The binder covers a mixed surface on a phosphoribosyltransferase domain-containing protein from Candidatus Nomurabacteria: a largely hydrophobic helical patch, neighboring strands bearing tyrosines, and loops with charged side chains. It is a 76-residue minibinder that meets this surface with its second and third helices and the loop between them. All structures and binding outcomes here are computed predictions, and none comes from an experiment.

Target sequence: MNDLNSIGQKVNQFVIEHQAELADFDLVIGVSRGGLIPAALIAAKLDKPLIAAYIDRQNKVYLDKPEWIKDKKVLLVDDICRTGLTLSLIKKLAEEASPSLLKTFTLFCLSKSSFKTDYTTIIETDIKLPWD

Starting binder: MIEEIVRRIAKTDNPNVSERKKERLEFIAREIFKRLSALENGKLSGLSDEDLRLIYRALKKAFDDLVREIEEALKQ

This is the structural model for those sequences.
């Protein structure tokens, strides 16, 4: 049970496994609040810039520096995709900024989610992450 | 520091800074700052000290980029 580095190892395996594809990304978007942790780690390992997105209690979406997205390859990162609502709303706003490519990553995605993330590990039962 | 930055952007009369831009800058700046503050004192299960240093550096850079945008908006 006690794997001090399990989340870090998961991110490292993702980066190694998809190295050629990920090297071409220009920008990482981290979904606040939980997604900022894996996004920051991915951005650091890829040596790419990081910006944040936020969704408030009224499902209003805020995206930092949308002008950085135009004609760029963008990786949108959250920690867990549960229903898919957060990612669907943020992805829509990011797509309005006209990226050349947008892909999504989560550490985990519940099998019941209506949103299909491009990179994830499917889980059947919700889990708690250390930053919850 | 974040409260002073937020206060200054809320008070600006710069016509190129819409209310929606003020909201964006405030909300995103606060979210990144909360994460930076938590990491200064924290350890997170599943992440090594090296991972935490990398995370902090990336968040700090993103925060500093945002602060520069805010400072530019305040000059106008």
């Amino acid at each position: 049970m006690n794997d001090l580095n399990s989340i870090g190892q998961k991110v490292n395996q993702f980066v190694i496994e998809h190295q050629a594809e990920l090297a071409d990304f220009d920008l990482v978007i981290g979904v606040s609040r939980g997604g900022l942790i894996p996004a920051a780690l991915i951005a650091a390992k890829l040596d790419k810039p990081l910006i944040a997105a936020y969704i408030d209690r009224q499902n209003k979406v805020y995206l930092d520096k949308p002008e950085w997205i135009k004609d760029k390859k963008v990786l949108l990162v959250d920690d867990i995709c549960r229903t898919g609502l957060t990612l669907s709303l943020i992805k829509k706003l990011a797509e309005e900024a006209s990226p050349s490519l947008l892909k999504t990553f989560t550490l985990f995605c519940l099998s019941k989610s209506s949103f299909k993330t491009d990179y994830t590990t499917i889980i059947e039962t919700d889990i708690k992450l250390p930053w919850d | 520091m974040i409260e002073e930055i937020v206060r200054r952007i809320a008070k600006t009369d710069n016509p190129n800074v819409s209310e929606r831009k003020k909201e964006r800058l405030e909300f995103i700046a606060r979210e990144i700052f909360k994460r930076l503050s938590a990491l200064e004192n924290g350890k997170l299960s599943g992440l090594s000290d090296e991972d935490l240093r990398l995370i902090y550096r990336a968040l700090k850079k993103a925060f500093d980029d945002l602060v520069r945008e805010i400072e530019e908006a305040l000059k106008q």

Every swap is in the binder, and each variant is compared with the parent sequence, the best design so far.

Binder F27, in the second helix, rests against target Y54 and Y62. Does the F27N variant lose or gain affinity? It is predicted to gain, and becomes the parent sequence. Asparagine touches both tyrosines, while binder K34 and L39 pick up target R33 and I37. A large ring seems unnecessary here, though the contacts do not clearly explain the gain.

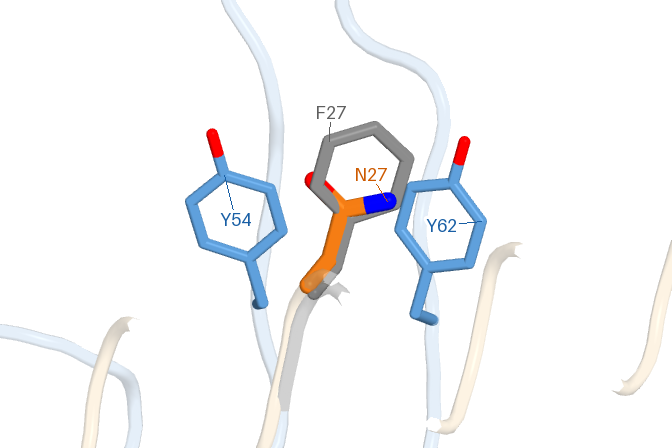
F27N beside target Y54 and Y62, with the old side chain gray, the new one orange and target residues blue. Here and below, any dashes link polar atoms that lie close in one sampled model; the text goes by what most predictions agree on, which may be fewer bonds.

Binder E23 pairs with target K60 and touches Y62, N27 meets the tyrosines, and I32 sits on target A52. Are E23Y, N27W and I32W a good idea for binding? A bad one: predicted binding drops sharply, and the model cannot place the binder reliably. Three large rings may crowd the strands, and a salt bridge is removed.

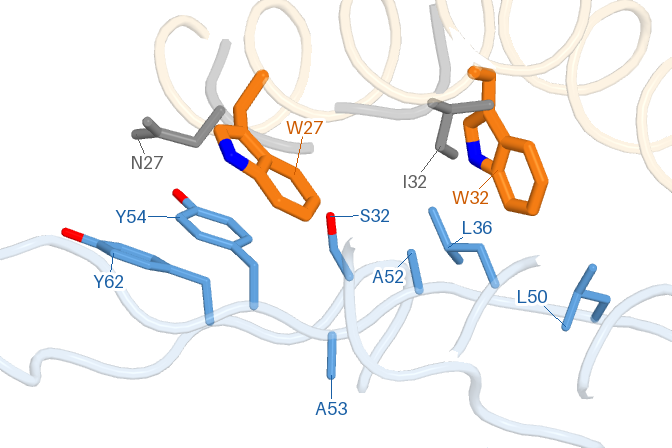
N27W and I32W near target A52, Y54 and Y62.

Binder R20 hydrogen-bonds to the target's V61 backbone, E23 pairs with target K60, and L54 leans on target L41 and A44. Do R20L, E23A and L54F reduce affinity? Yes, predicted affinity falls steeply, with no dependable binding arrangement. Lost polar bonds or added bulk could be responsible.

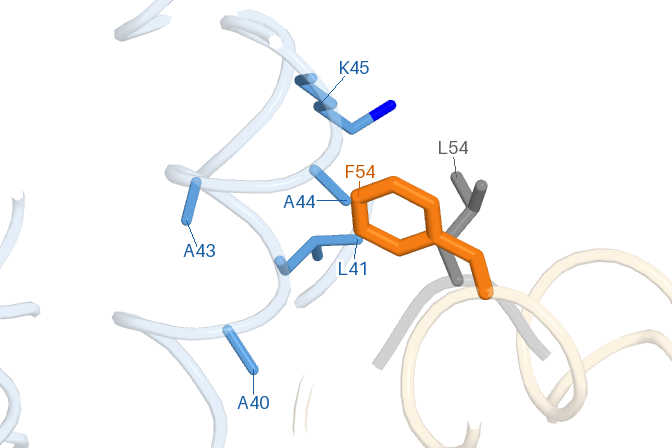
L54F overlaid on the parent's pose, near target L41 and A44.

In the binder's loop, L44 touches target P130 and W131, and L47 touches target I7 and W131. Does changing these and the backbone-bonding R20, with R20Y, L44I and L47F, tighten the hold? Seemingly not; the modelled grip loosens greatly. Y20 finds no lasting partner, I44 grazes target L50, and F47 lands on target L36, L50, I51 and A52. The binder appears to have shifted, so this says little about any one swap.

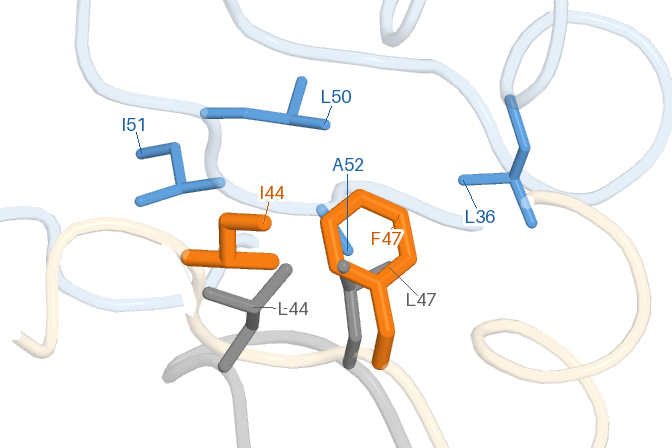
L47F and L44I near target L36, L50, I51 and A52, with the old binder overlaid on the new pose.

Binder N27 faces the tyrosines, while third-helix I55 covers target I37, A40 and L41, and A58 meets target A40. Do N27K, I55R and A58L improve binding? No, predicted binding declines severely, and the binder's placement becomes uncertain. Burying a charged arginine in that hydrophobic patch is a plausible cause.

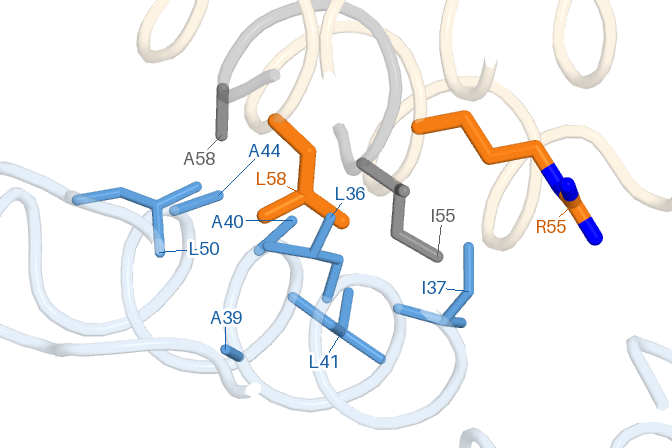
I55R and A58L overlaid on the parent's pose, near target I37, A40 and L41.

Binder E31 hydrogen-bonds to target S32 and pairs with R33. Binder R20 holds the target's V61 backbone, and L66 grazes target D64. Is affinity lost or gained with R20K, E31R and L66M? Much is lost in the prediction, which yields no trustworthy complex. Charge reversal at position 31 probably turns attraction to target R33 into repulsion.

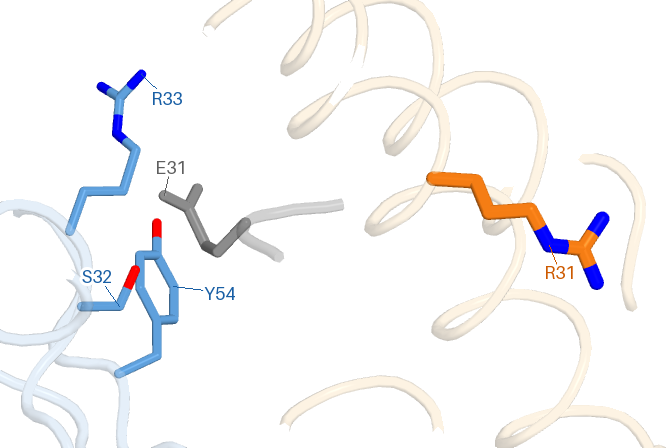
E31R overlaid on the parent's pose, near target S32, R33 and Y54.

Binder G46 makes backbone hydrogen bonds with target S6, I7 and G8, L44 meets target P130 and W131, and L54 lies on the helical patch. Are L44A, G46F and L54A good for binding? No, computed binding drops heavily, and no convincing fit emerges. Glycine may permit a close approach that phenylalanine blocks, and both alanines give up hydrophobic surface.

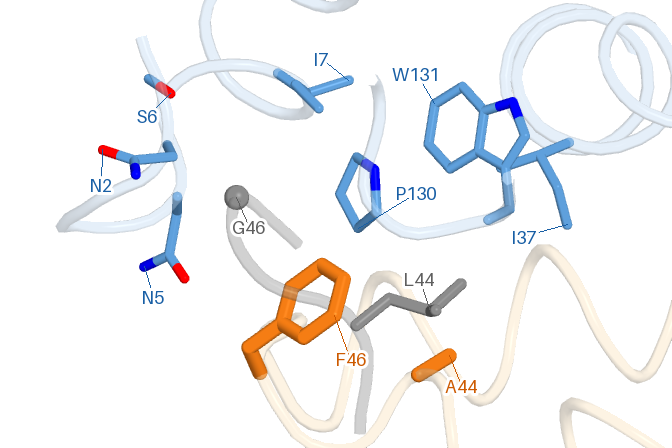
G46F and L44A overlaid on the parent's pose, near target S6, I7, P130 and W131.

Binder E23 pairs with target K60, R35 touches target I37, and L47 lies against target I7 and W131. Do E23P, R35G and L47F lower affinity? Yes, predicted affinity decreases. F47 reaches further, to target G8, I37 and L41, but P23 loses the salt bridge, G35 has no lasting contact, and binder R20 releases target V61. Proline and glycine likely unsettle the second helix.

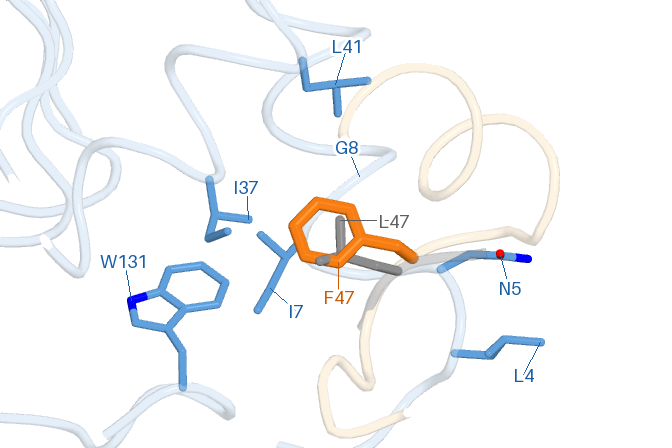
L47F among target I7, G8, I37, L41 and W131.

Binder L47 contacts target I7 and W131, L66 skims target D64, and E69 forms a salt bridge with target K65. Does the L47V, L66G and E69A variant hold more tightly? Seemingly not; its predicted grip is far looser and its position unresolved. All three side chains shrink, possibly weakening both the interface and the third helix.

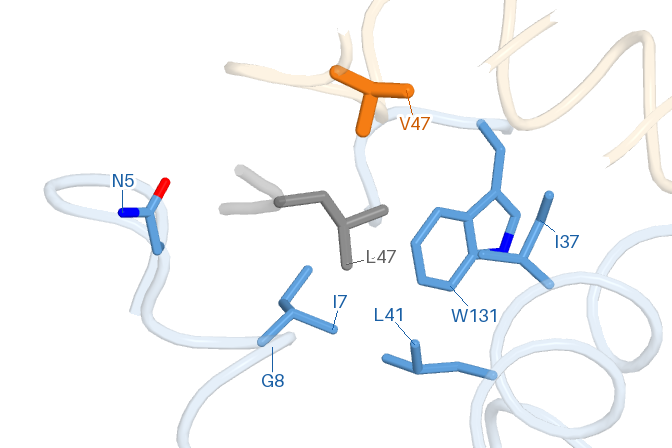
L47V overlaid on the parent's pose, near target I7 and W131.

Binder R20 bonds to the target's V61 backbone but sits near the like-charged K60. Binder R24 pairs with target D64, and A58 touches target A40. Is binding improved by R20Y, R24K and A58Q? Yes, predicted binding improves, and this becomes the parent sequence. Y20 keeps the backbone bond and lies against target K60 and Y62. K24 touches target Y62, L63 and D64 without the salt bridge. Q58 extends to target A43 and L50 and hydrogen-bonds to the K48 backbone. Less repulsion and a new polar anchor may both help, though the swaps cannot be credited separately.

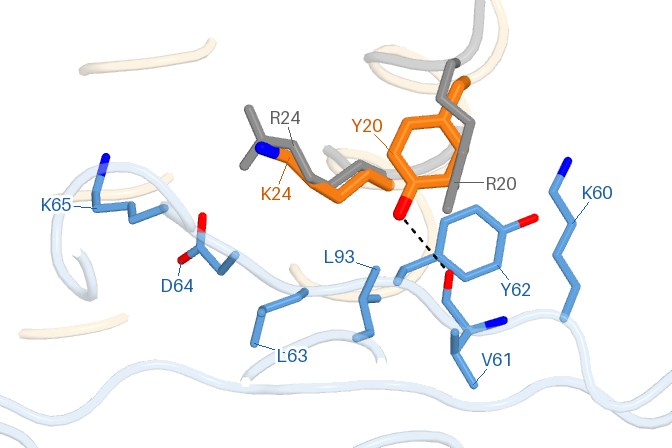
R24K and R20Y beside target K60, V61, Y62, L63 and D64.

Binder R35 now bonds to the backbones of target R33 and W131, L47 touches target I7 and W131, and D65 pairs with target K65. Do R35Q, L47Y and D65G gain or lose affinity? Neither, in the prediction, so the parent sequence stays. Q35 rests on target L36 and I37, and Y47 adds target G8, I37 and L41. This packing may offset the polar bonds lost at binder positions 35 and 65.

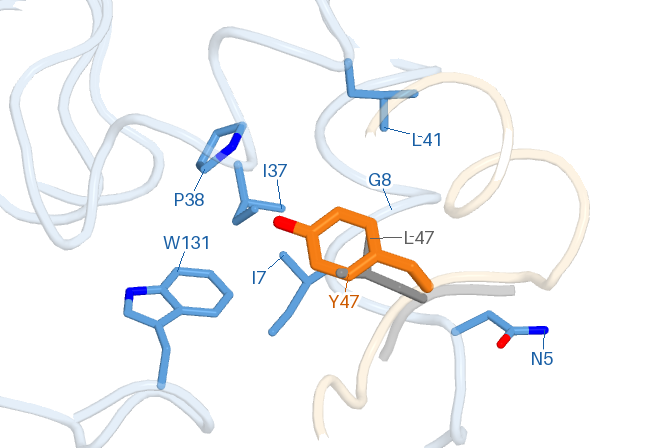
L47Y among target I7, G8, I37, L41 and W131.

Binder R35 has those backbone bonds, L44 touches target W131, and L66 only brushes target D64. Are R35Q, L44I and L66V a good idea? They are: predicted affinity rises, and all three carry forward. Q35 bonds to the target's R33 backbone and contacts L36 and I37, while I44 and V66 keep their predecessors' partners. Binder D51 also pairs with target K45. Neutral glutamine may suit the positive R33 better, although it brought no net gain with its previous companions.

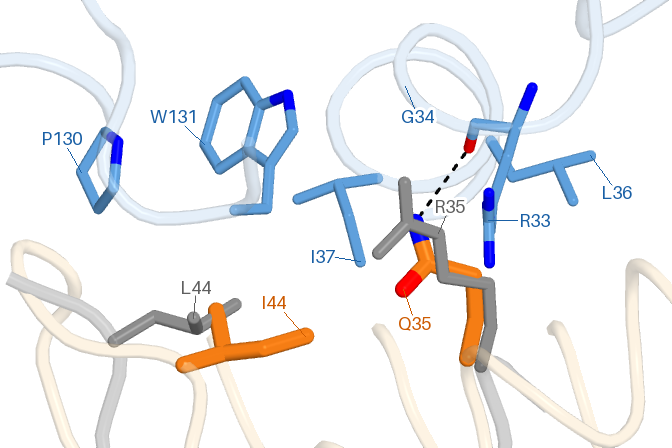
R35Q and L44I near target R33, L36, I37 and W131.

Binder Y20 bonds to the target's V61 backbone, I44 touches target W131, and L47 touches target I7. Do Y20F, I44G and L47A reduce affinity? Yes, modelled affinity decreases. F20 still meets target K60 and Y62 but lacks the hydrogen bond, and the smaller loop residues reach only target L4. Either loss could account for the decline.

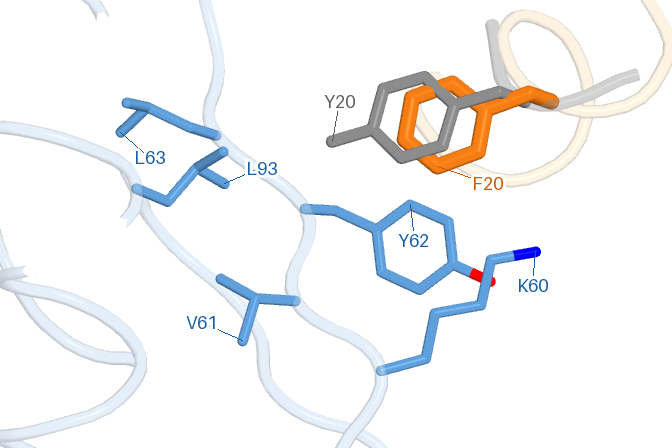
Y20F beside target K60, V61 and Y62.

Binder L47 rests on target I7, D65 touches target K65, and E69 pairs with that lysine. Do L47F, D65Y and E69D tighten the hold? Seemingly not; the predicted grip stays similar, and the parent sequence stands. F47 adds target G8, I37, L41 and W131, Y65 adds target W68, and D69 keeps the salt bridge. Extra contact evidently need not bring a gain.

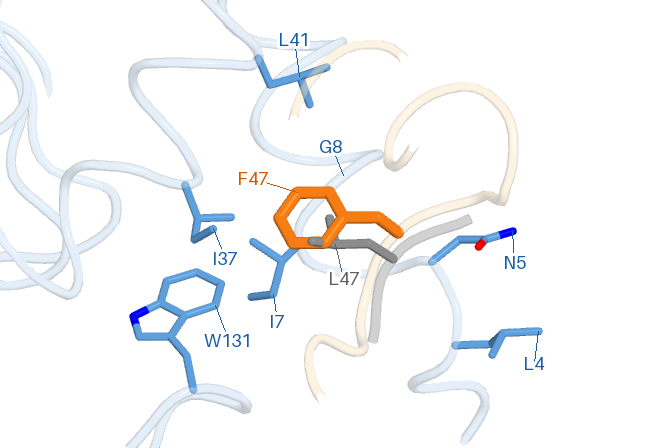
L47F among target I7, G8, I37, L41 and W131.

Binder D65 lies against target K65. Does D65G alone improve binding? No, predicted binding is on a par, and the swap is not kept. Glycine scarcely reaches the lysine, while binder E69 now leans on it, suggesting that the side chain at 65 is dispensable.

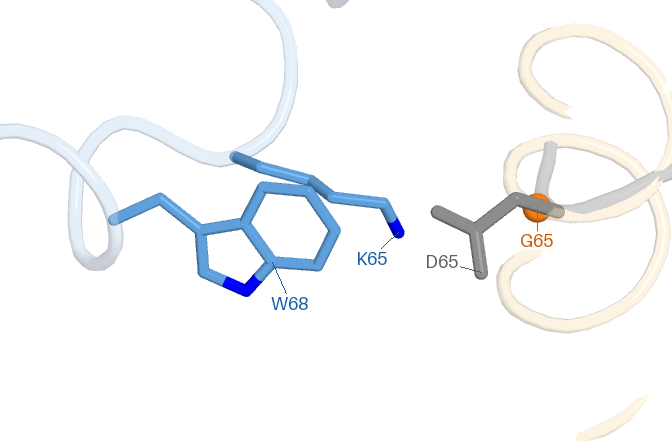
D65G near target K65 and W68.

Binder E69 pairs with target K65, close to the like-charged D64. Does E69P lose or gain affinity? It is predicted to lose. Proline only grazes the lysine, so the salt bridge disappears, and it may also distort the third helix.

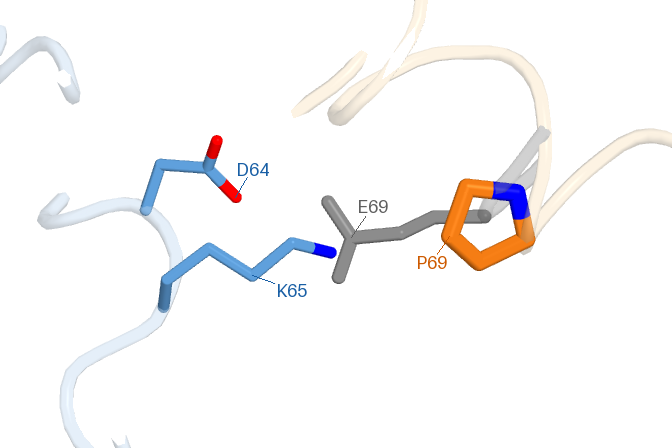
E69P near target D64 and K65.

Binder S45, in the loop, makes glancing contact with target P130. Is S45K good or bad for binding? Neither, really: predicted binding holds steady, and the parent sequence remains. Lysine touches P130 just as lightly, probably leaving its charge in solvent.

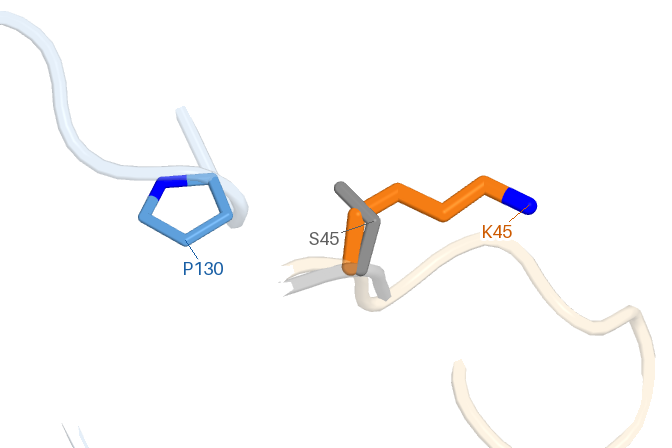
S45K near target P130.

The best design overall carries R20Y, R24K, F27N, R35Q, L44I, A58Q and L66V. It has a confidently modelled interface and is predicted to bind far better than the start.

Final binder: MIEEIVRRIAKTDNPNVSEYKKEKLENIAREIFKQLSALENGKISGLSDEDLRLIYRQLKKAFDDVVREIEEALKQ

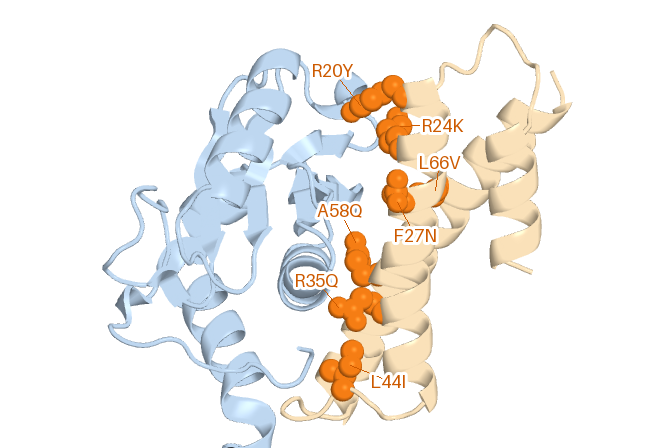
The whole final complex, with the target pale blue, the binder pale orange and side chains that differ from the start as orange spheres.

For this target, the predictions favor a hydrophobic center with well-matched polar groups around it, although grouped swaps leave most individual roles inferred. Binder L54, I55 and L59 cover the target's helical patch around A40 and L41, with Q58 bonding to the K48 backbone nearby. Along the target's strands, they favor a hydrogen-bonding tyrosine at binder position 20, asparagine over phenylalanine at 27, and isoleucine at 32. Acidic side chains at binder positions 23, 31, 51 and 69 meet target K60, R33, K45 and K65, and neutral Q35 fits beside target R33. The binder's loop does best keeping G46 and hydrophobic side chains at 44 and 47, against target W131 and I7. Rings at 47 show no clear advantage, and positions 45 and 65 look tolerant.

The predictions argue against prolines in the binder's helices, charge buried in the hydrophobic patch, a positive residue at 31, several bulky rings facing the strands, and stripping the loop of its hydrophobic side chains.